Editing a minibinder against Pcc1

The target is the archaeal transcription factor Pcc1.

Target sequence: MITCTLEISENVGELYKVFLSEKLQSDRASCRMTKGRTLKFEIEAKDPVSMRAFTNSILRIIETHEKISRVK

Starting minibinder sequence: VRRVISARFKDEEEPNEAEDVENVKLKIKFISGDGPGFIRLSFSVDDDDGAETLEMLLDLVLRYVKRLGAEIVELEVEIEN

Here is the predicted structure of the unmutated complex.
């Protein structure tokens, strides 16, 4: 059992809205998102591969939004 | 460019058996075109998976920061066995 808190300082308000509309679901991991001064993801996964996969999904969504914002 | 790396271990002896990496705090400060930012990870592991988890998550976060085009200013890792 692995638990992880991922905390991101950039674009908190915008990313919060993005992740409210996204489906972050996995049979191998769960996540709880909290908005404050930073955007926090509390992740639980049963093994390192599952934790990496779920965390990567979060980071890729953020990266996609960064790309869209910069192109404009 | 400034790098700060710190590690703290309880064991002074070289063990012949694996020690669990139970708690890790990882903080990366970076500078991008939009100014300074950071990513912080704290994770806990119940078994022998701590070192593998650290390797995988650290790699993920470093790649993410690189894809942002950001410059890492500070990297801090704290490990408790």
């Amino acid at each position: 059992m692995i638990t992880c808190t991922l905390e991101i300082s950039e674009n908190v308000g915008e990313l919060y809205k993005v992740f409210l509309s996204e489906k972050l679901q996995s049979d191998r991991a769960s996540c709880r998102m909290t908005k404050g001064r930073t955007l926090k993801f509390e992740i639980e996964a049963k093994d390192p591969v599952s934790m990496r996969a779920f965390t990567n999904s979060i980071l890729r969504i953020i990266e996609t939004h960064e790309k869209i914002s910069r192109v404009k | 460019v400034r790098r700060v790396i710190s590690a703290r271990f309880k064991d002074e002896e070289e063990p012949n058996e694996a020690e669990d990496v139970e708690n890790v705090k990882l903080k990366i400060k970076f500078i991008s075109g939009d100014g300074p930012g950071f990513i912080r990870l704290s994770f806990s592991v119940d078994d022998d998976d701590g070192a593998e988890t650290l390797e995988m998550l650290l790699d993920l976060v470093l790649r993410y920061v690189k894809r942002l085009g950001a410059e890492i200013v500070e990297l801090e890792v704290e490990i408790e066995n």

Every structure and every effect on binding described here is a computer prediction, and none has been measured.

The first mutant makes the edits F30Y and T53W in the starting binder. Predicted affinity falls, so the starting design remains the incumbent, the best design so far. Binder F30 only grazes target E10, while T53, in the binder's first helix, rests against target I2. The mutant cannot be placed reliably on the target. Tryptophan may be too large for the threonine's space, though the two edits are not tested apart.

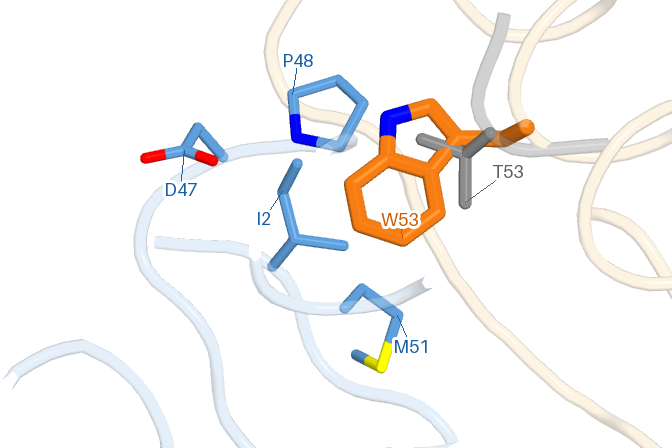
T53W beside target I2, D47, P48 and M51, with the old side chain in gray, the new one in orange and target residues in blue. Each close-up shows one of several predicted models, with close polar atoms joined by dashes; the discussion ignores those that don't recur across predictions.

With R67F and L68I, predicted affinity holds about level, and neither edit is kept. Binder R67 forms a salt bridge with target E63 but lies near the like-charged target R60. Phenylalanine gives up both interactions and leans on target E63 and K67. Binder L68 hardly reaches target E66 and R70, whereas I68 has a backbone hydrogen bond with R70. These changes, along with small shifts elsewhere, appear to cancel.

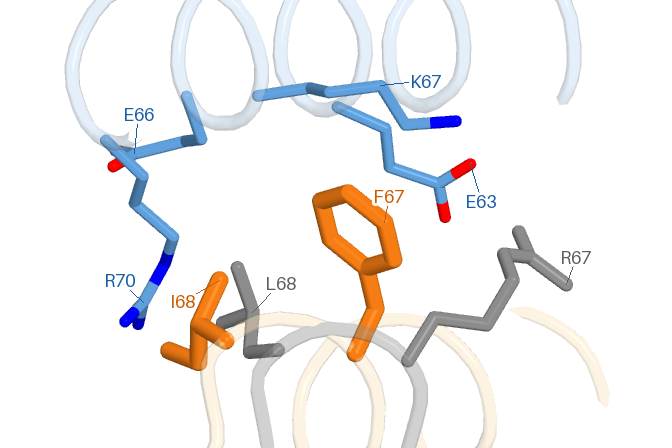
R67F and L68I with target E63, E66, K67 and R70.

Pairing I39T with L60A makes predicted affinity fall, and the incumbent stays. Binder I39 merely brushes target L6 and E7, but L60 lies against R52, T55 and N56 of the target's helix. No dependable model of the new complex emerges. Shortening leucine to alanine plausibly removes useful packing between the helices, although the more polar threonine at 39 may also contribute.

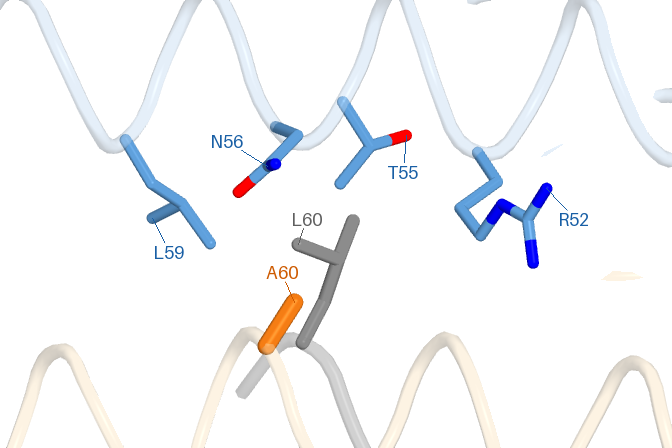
L60A with target R52, T55, N56 and L59.

The next mutant combines L57I, R67I and L68F. Its predicted affinity falls, and it is set aside. In the incumbent, binder L57 sits against target M51 and T55, R67 pairs with target E63, and L68 makes only glancing contact. The mutant's placement is uncertain. Isoleucine cannot supply the salt bridge at 67, and its branch near the backbone may fit poorly at 57, but no single edit can be blamed.

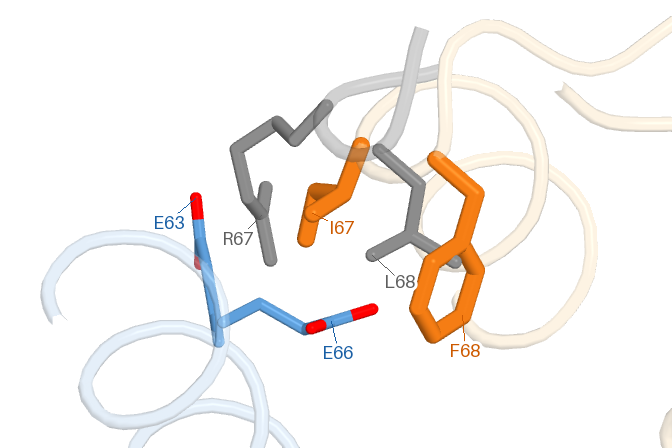
R67I and L68F with target E63 and E66, the mutant overlaid on the earlier design's pose.

V45Y together with T53W brings a fall in predicted affinity, leaving the incumbent in place. Binder V45, on the third strand, and T53, on the helix, both touch target I2. The mutant has no trustworthy bound arrangement to inspect. A reasonable inference is that two aromatic side chains crowd a spot that small ones already fill.

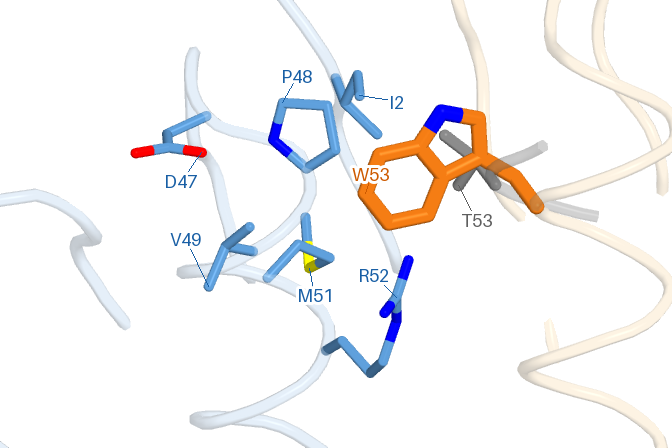
T53W with target I2, D47, P48, V49, M51 and R52.

Y64H is tried alone, and predicted affinity rises. On the binder's helix, Y64 lies against target L59 and I62. Histidine keeps those contacts and also meets target E63, forming a hydrogen bond with it. The smaller polar ring seems to suit a place where hydrophobic residues border an acidic one. Elsewhere, binder F30 settles against target E10 and binder F38 loses touch with target E7. This mutant becomes the incumbent.

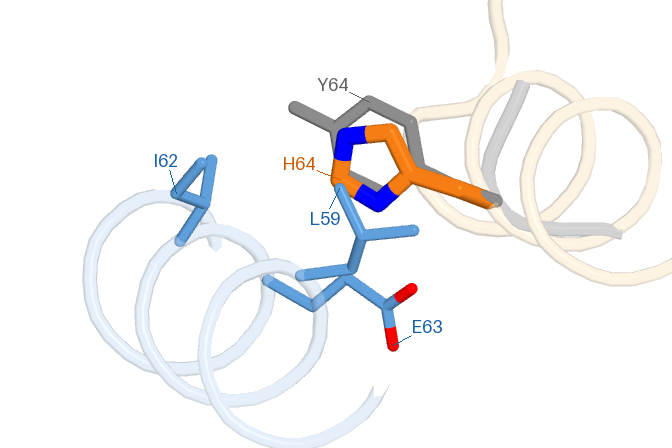
Y64H with target L59, I62 and E63.

The loop edit S32R leaves predicted affinity essentially unchanged and is not carried forward. Binder S32 has no lasting contact with the target. Arginine reaches far enough to form a salt bridge with target E66, but this also brings it close to target R70. Repulsion may offset the attraction, which is why a new charge has to be judged against all its neighbours.

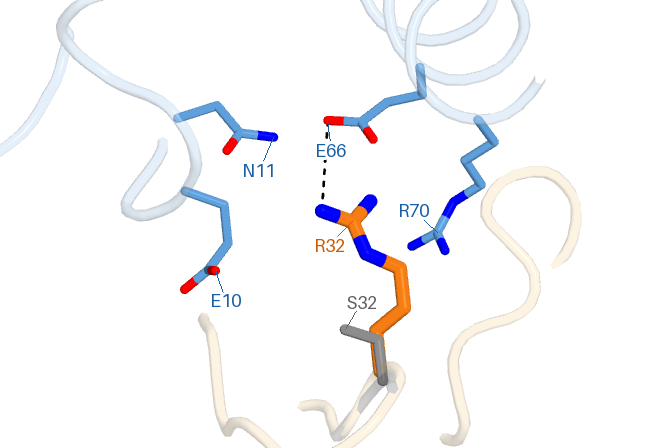
S32R with target E10, N11, E66 and R70.

For V1N, V4I and M56D together, predicted affinity stays about the same, so the incumbent still carries only Y64H. Binder positions 1 and 4 make no steady target contact before or after. Binder M56 lies against target P48 and R52. Aspartate gains a salt bridge with R52 but gives up P48, and binder T53 slips away from target I2. The charge pair may simply make up for the lost packing.

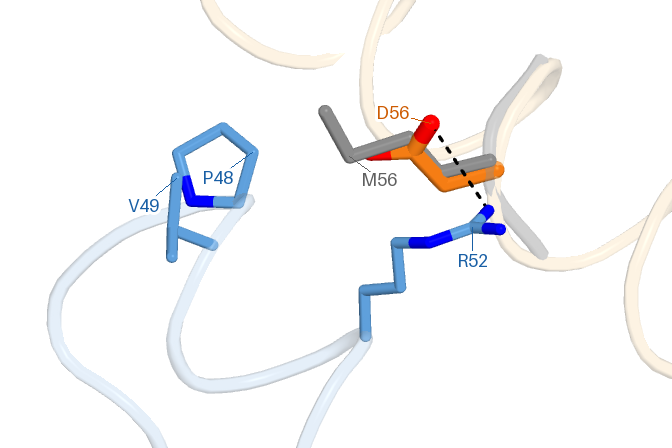
M56D with target P48, V49 and R52.

A mutant carrying P36Y, L41Q and V45F shows a steep fall in predicted affinity and is dropped. All three edits lie on the binder's third strand, where P36 skims target E10, L41 covers target C4 and L6, and V45 meets target I2. The new complex cannot be modelled with confidence. Polar glutamine in a hydrophobic patch and a bulky ring beside target I2 are both plausible causes.

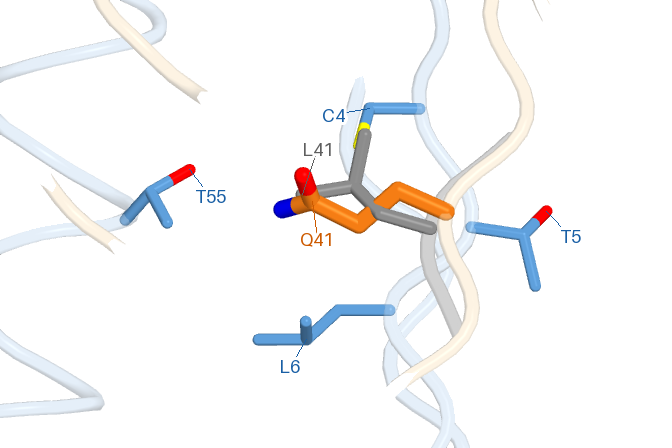
L41Q with target C4, T5, L6 and T55.

With L57Y as the only edit, predicted affinity falls sharply, and the incumbent keeps its leucine. Binder L57 fits against target M51 and T55, whereas the tyrosine mutant finds no reliable placement. Here the loss belongs to one substitution. The likely reason is that this space between the helices suits leucine's shape and cannot take a larger, rigid ring.

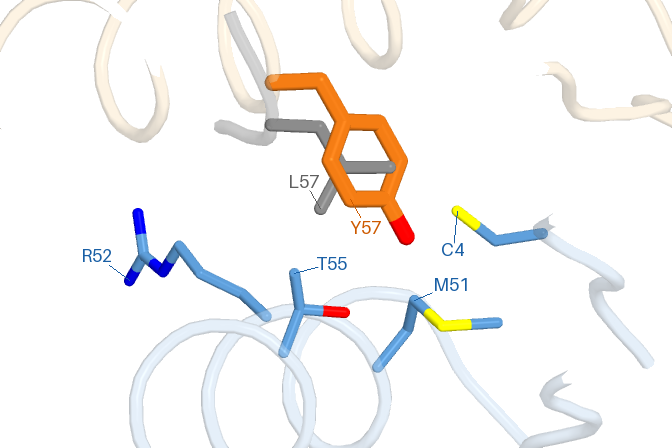
L57Y with target C4, M51, R52 and T55.

V4G, L41Y and S42N come next. Predicted affinity falls a long way, and none is retained. Binder Y41 keeps leucine's contacts with target C4 and L6 and adds target T55, while N42 preserves the backbone hydrogen bond with target T5. However, binder F30 loses target E10 and binder V45 loses target I2. The contacts alone do not explain so large a fall. Tyrosine may wedge the partners apart, or glycine may loosen the binder's first strand.

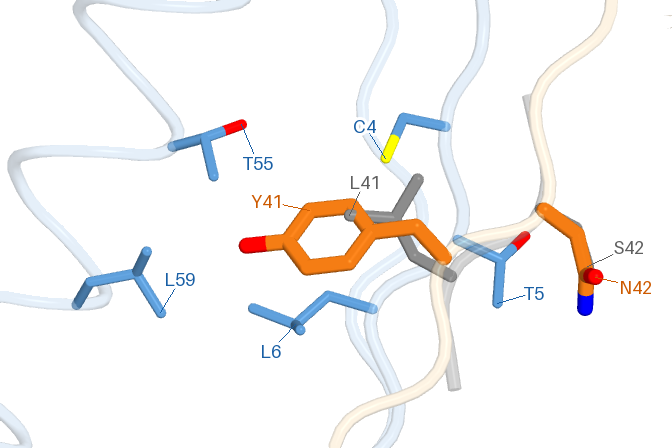
L41Y and S42N with target C4, T5, L6, T55 and L59.

When F38V, E52K and L60P are combined, predicted affinity falls heavily and the incumbent stands. Binder F38 hydrogen-bonds through the backbone with target S9 and lies against S9 and T38. Binder E52 touches target P48, and L60 meets target R52, T55 and N56. The mutant yields no convincing complex. Proline, lacking a backbone amide hydrogen, probably disturbs the binder's helix, though the smaller side chain at 38 and the reversed charge at 52 may add to the loss.

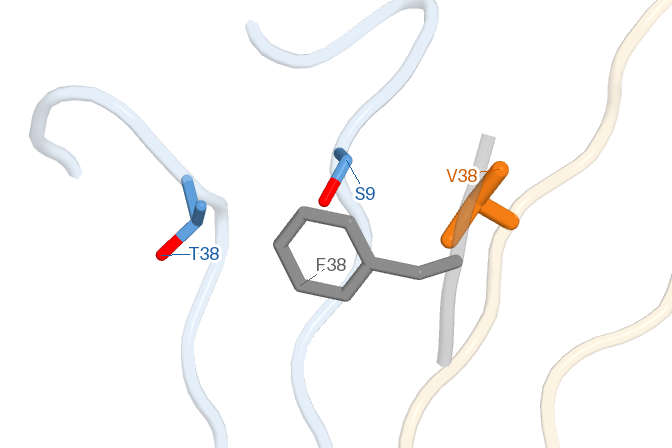
F38V with target S9 and T38.

D46S with L57F produces a large fall in predicted affinity, and both are discarded. Binder D46 touches target M1 and pairs with its backbone, while binder L57 meets target M51 and T55. The new contacts are too uncertain to read. Serine could in principle keep a backbone bond, so the earlier L57Y result makes the aromatic ring at 57 the stronger suspect.

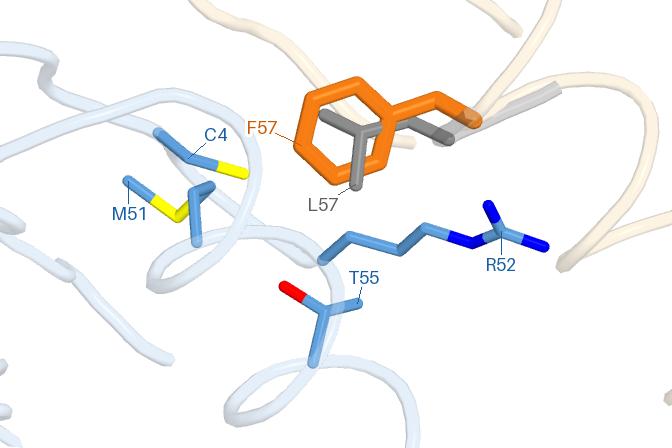
L57F with target C4, M51, R52 and T55.

Another mutant joins F30Y with G33R. Predicted affinity rises, and both edits join Y64H in the incumbent. On the binder's second strand, F30 already rests on target E10, and tyrosine keeps that contact while adding a hydrogen bond, as its hydroxyl is suited to do. In the following loop, G33 has no steady contact, whereas R33 lies against target R70 despite their like charges. Binder S32 also gains a hydrogen bond to target E10, although binder D34 brings a negative charge near it. The new bonds to E10 may explain the gain, but neither edit can be credited alone. F30Y also appeared in the first mutant, so that loss may have come from T53W.

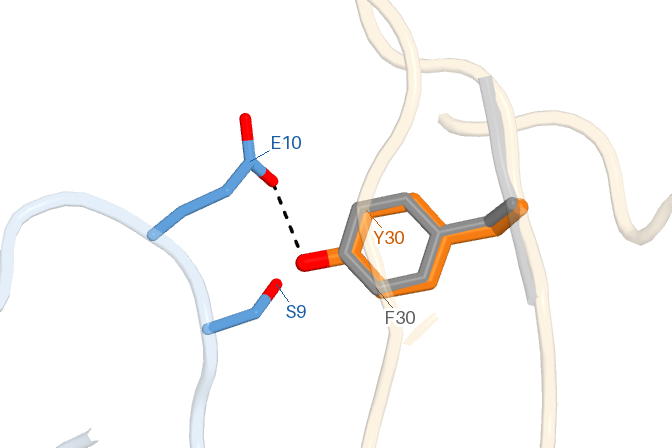
F30Y with target S9 and E10.

Adding E17A, L41I and M56E makes predicted affinity rise, and all three pass into the incumbent. Binder position 17 has no steady target contact in either form. Binder I41 keeps target L6 but lets go of C4. Binder M56 touches target P48, V49 and R52, whereas glutamate concentrates on R52, with packing, a salt bridge and a backbone hydrogen bond. Being longer than the aspartate tried earlier, it may engage the arginine more comfortably, though the accompanying edits could share the credit.

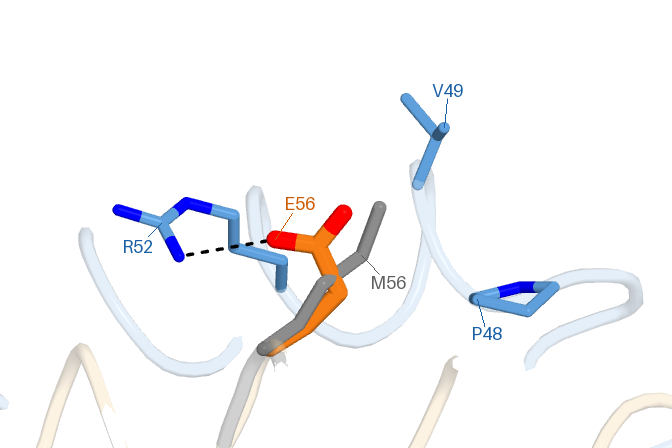
M56E with target P48, V49 and R52.

T53D, E56D and H64R are then made together on the binder's helix. Predicted affinity falls steeply, and the incumbent is unchanged. Binder position 53 trades target I2 for P48, and the shortened D56 scarcely reaches target R52. Binder R64 keeps target L59, gains a salt bridge with E63 and hydrogen-bonds to N56, but it loses I62 and approaches the positive R60. Some new packing appears elsewhere, yet binder Y30 and S32 lose their hydrogen bonds to target E10, and binder R33 no longer rests on target R70. The binder seems to shift, giving up more than it gains.

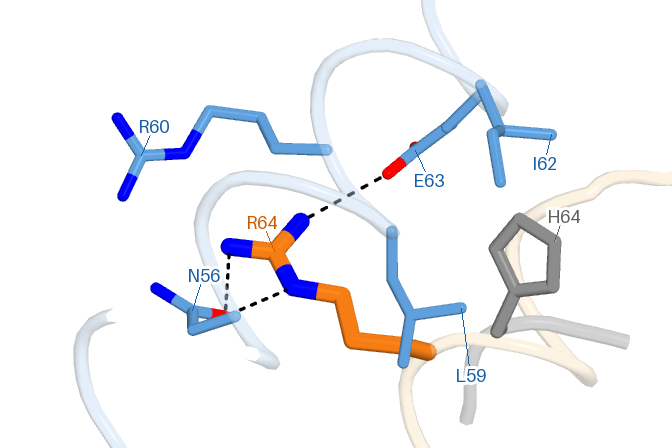
H64R with target N56, L59, R60, I62 and E63.

The best design overall carries E17A, F30Y, G33R, L41I, M56E and Y64H, and its predicted affinity is far above that of the starting binder.

Final sequence: VRRVISARFKDEEEPNAAEDVENVKLKIKYISRDGPGFIRISFSVDDDDGAETLEELLDLVLRHVKRLGAEIVELEVEIEN

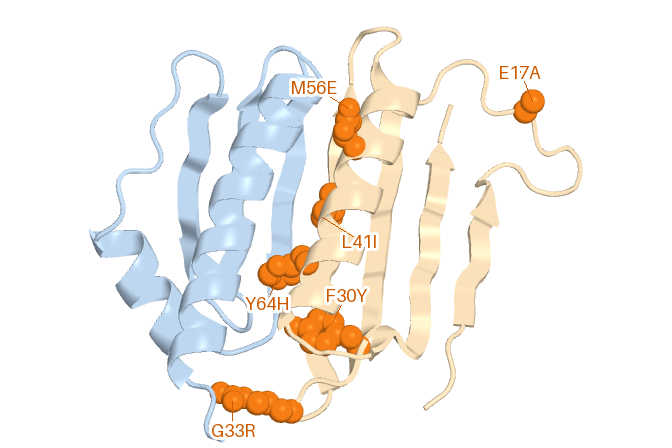
The whole final complex, with the target in pale blue, the binder in pale orange and the side chains that differ from the start as orange spheres.

The predictions favor a binder that pairs a strand with the target's first strand and lays a helix along the target's long helix. Binder positions 38, 40, 42, 44 and 46 make backbone hydrogen bonds with target S9, E7, T5, T3 and M1, and binder R40 adds a salt bridge to E7. The packing appears to want side chains of modest size: isoleucine or leucine at 41 against target L6, valine at 45 and threonine at 53 against target I2, leucine at 57 against target M51 and T55, and leucine at 60 against target R52, T55 and N56.

Around this core, the favored designs supply polar partners of suitable reach: tyrosine at 30 and serine at 32 for target E10, glutamate at 56 for target R52, and histidine at 64 with arginine at 67 for target E63. The clearest thing to avoid is an aromatic ring at binder position 57. Mutants with several edits also argue, less directly, against bulky rings at 41, 45 and 53, glutamine at 41, and alanine or proline at 60. Arginines at 32 and 64 each form a salt bridge beside a like charge, and neither mutant gains predicted affinity.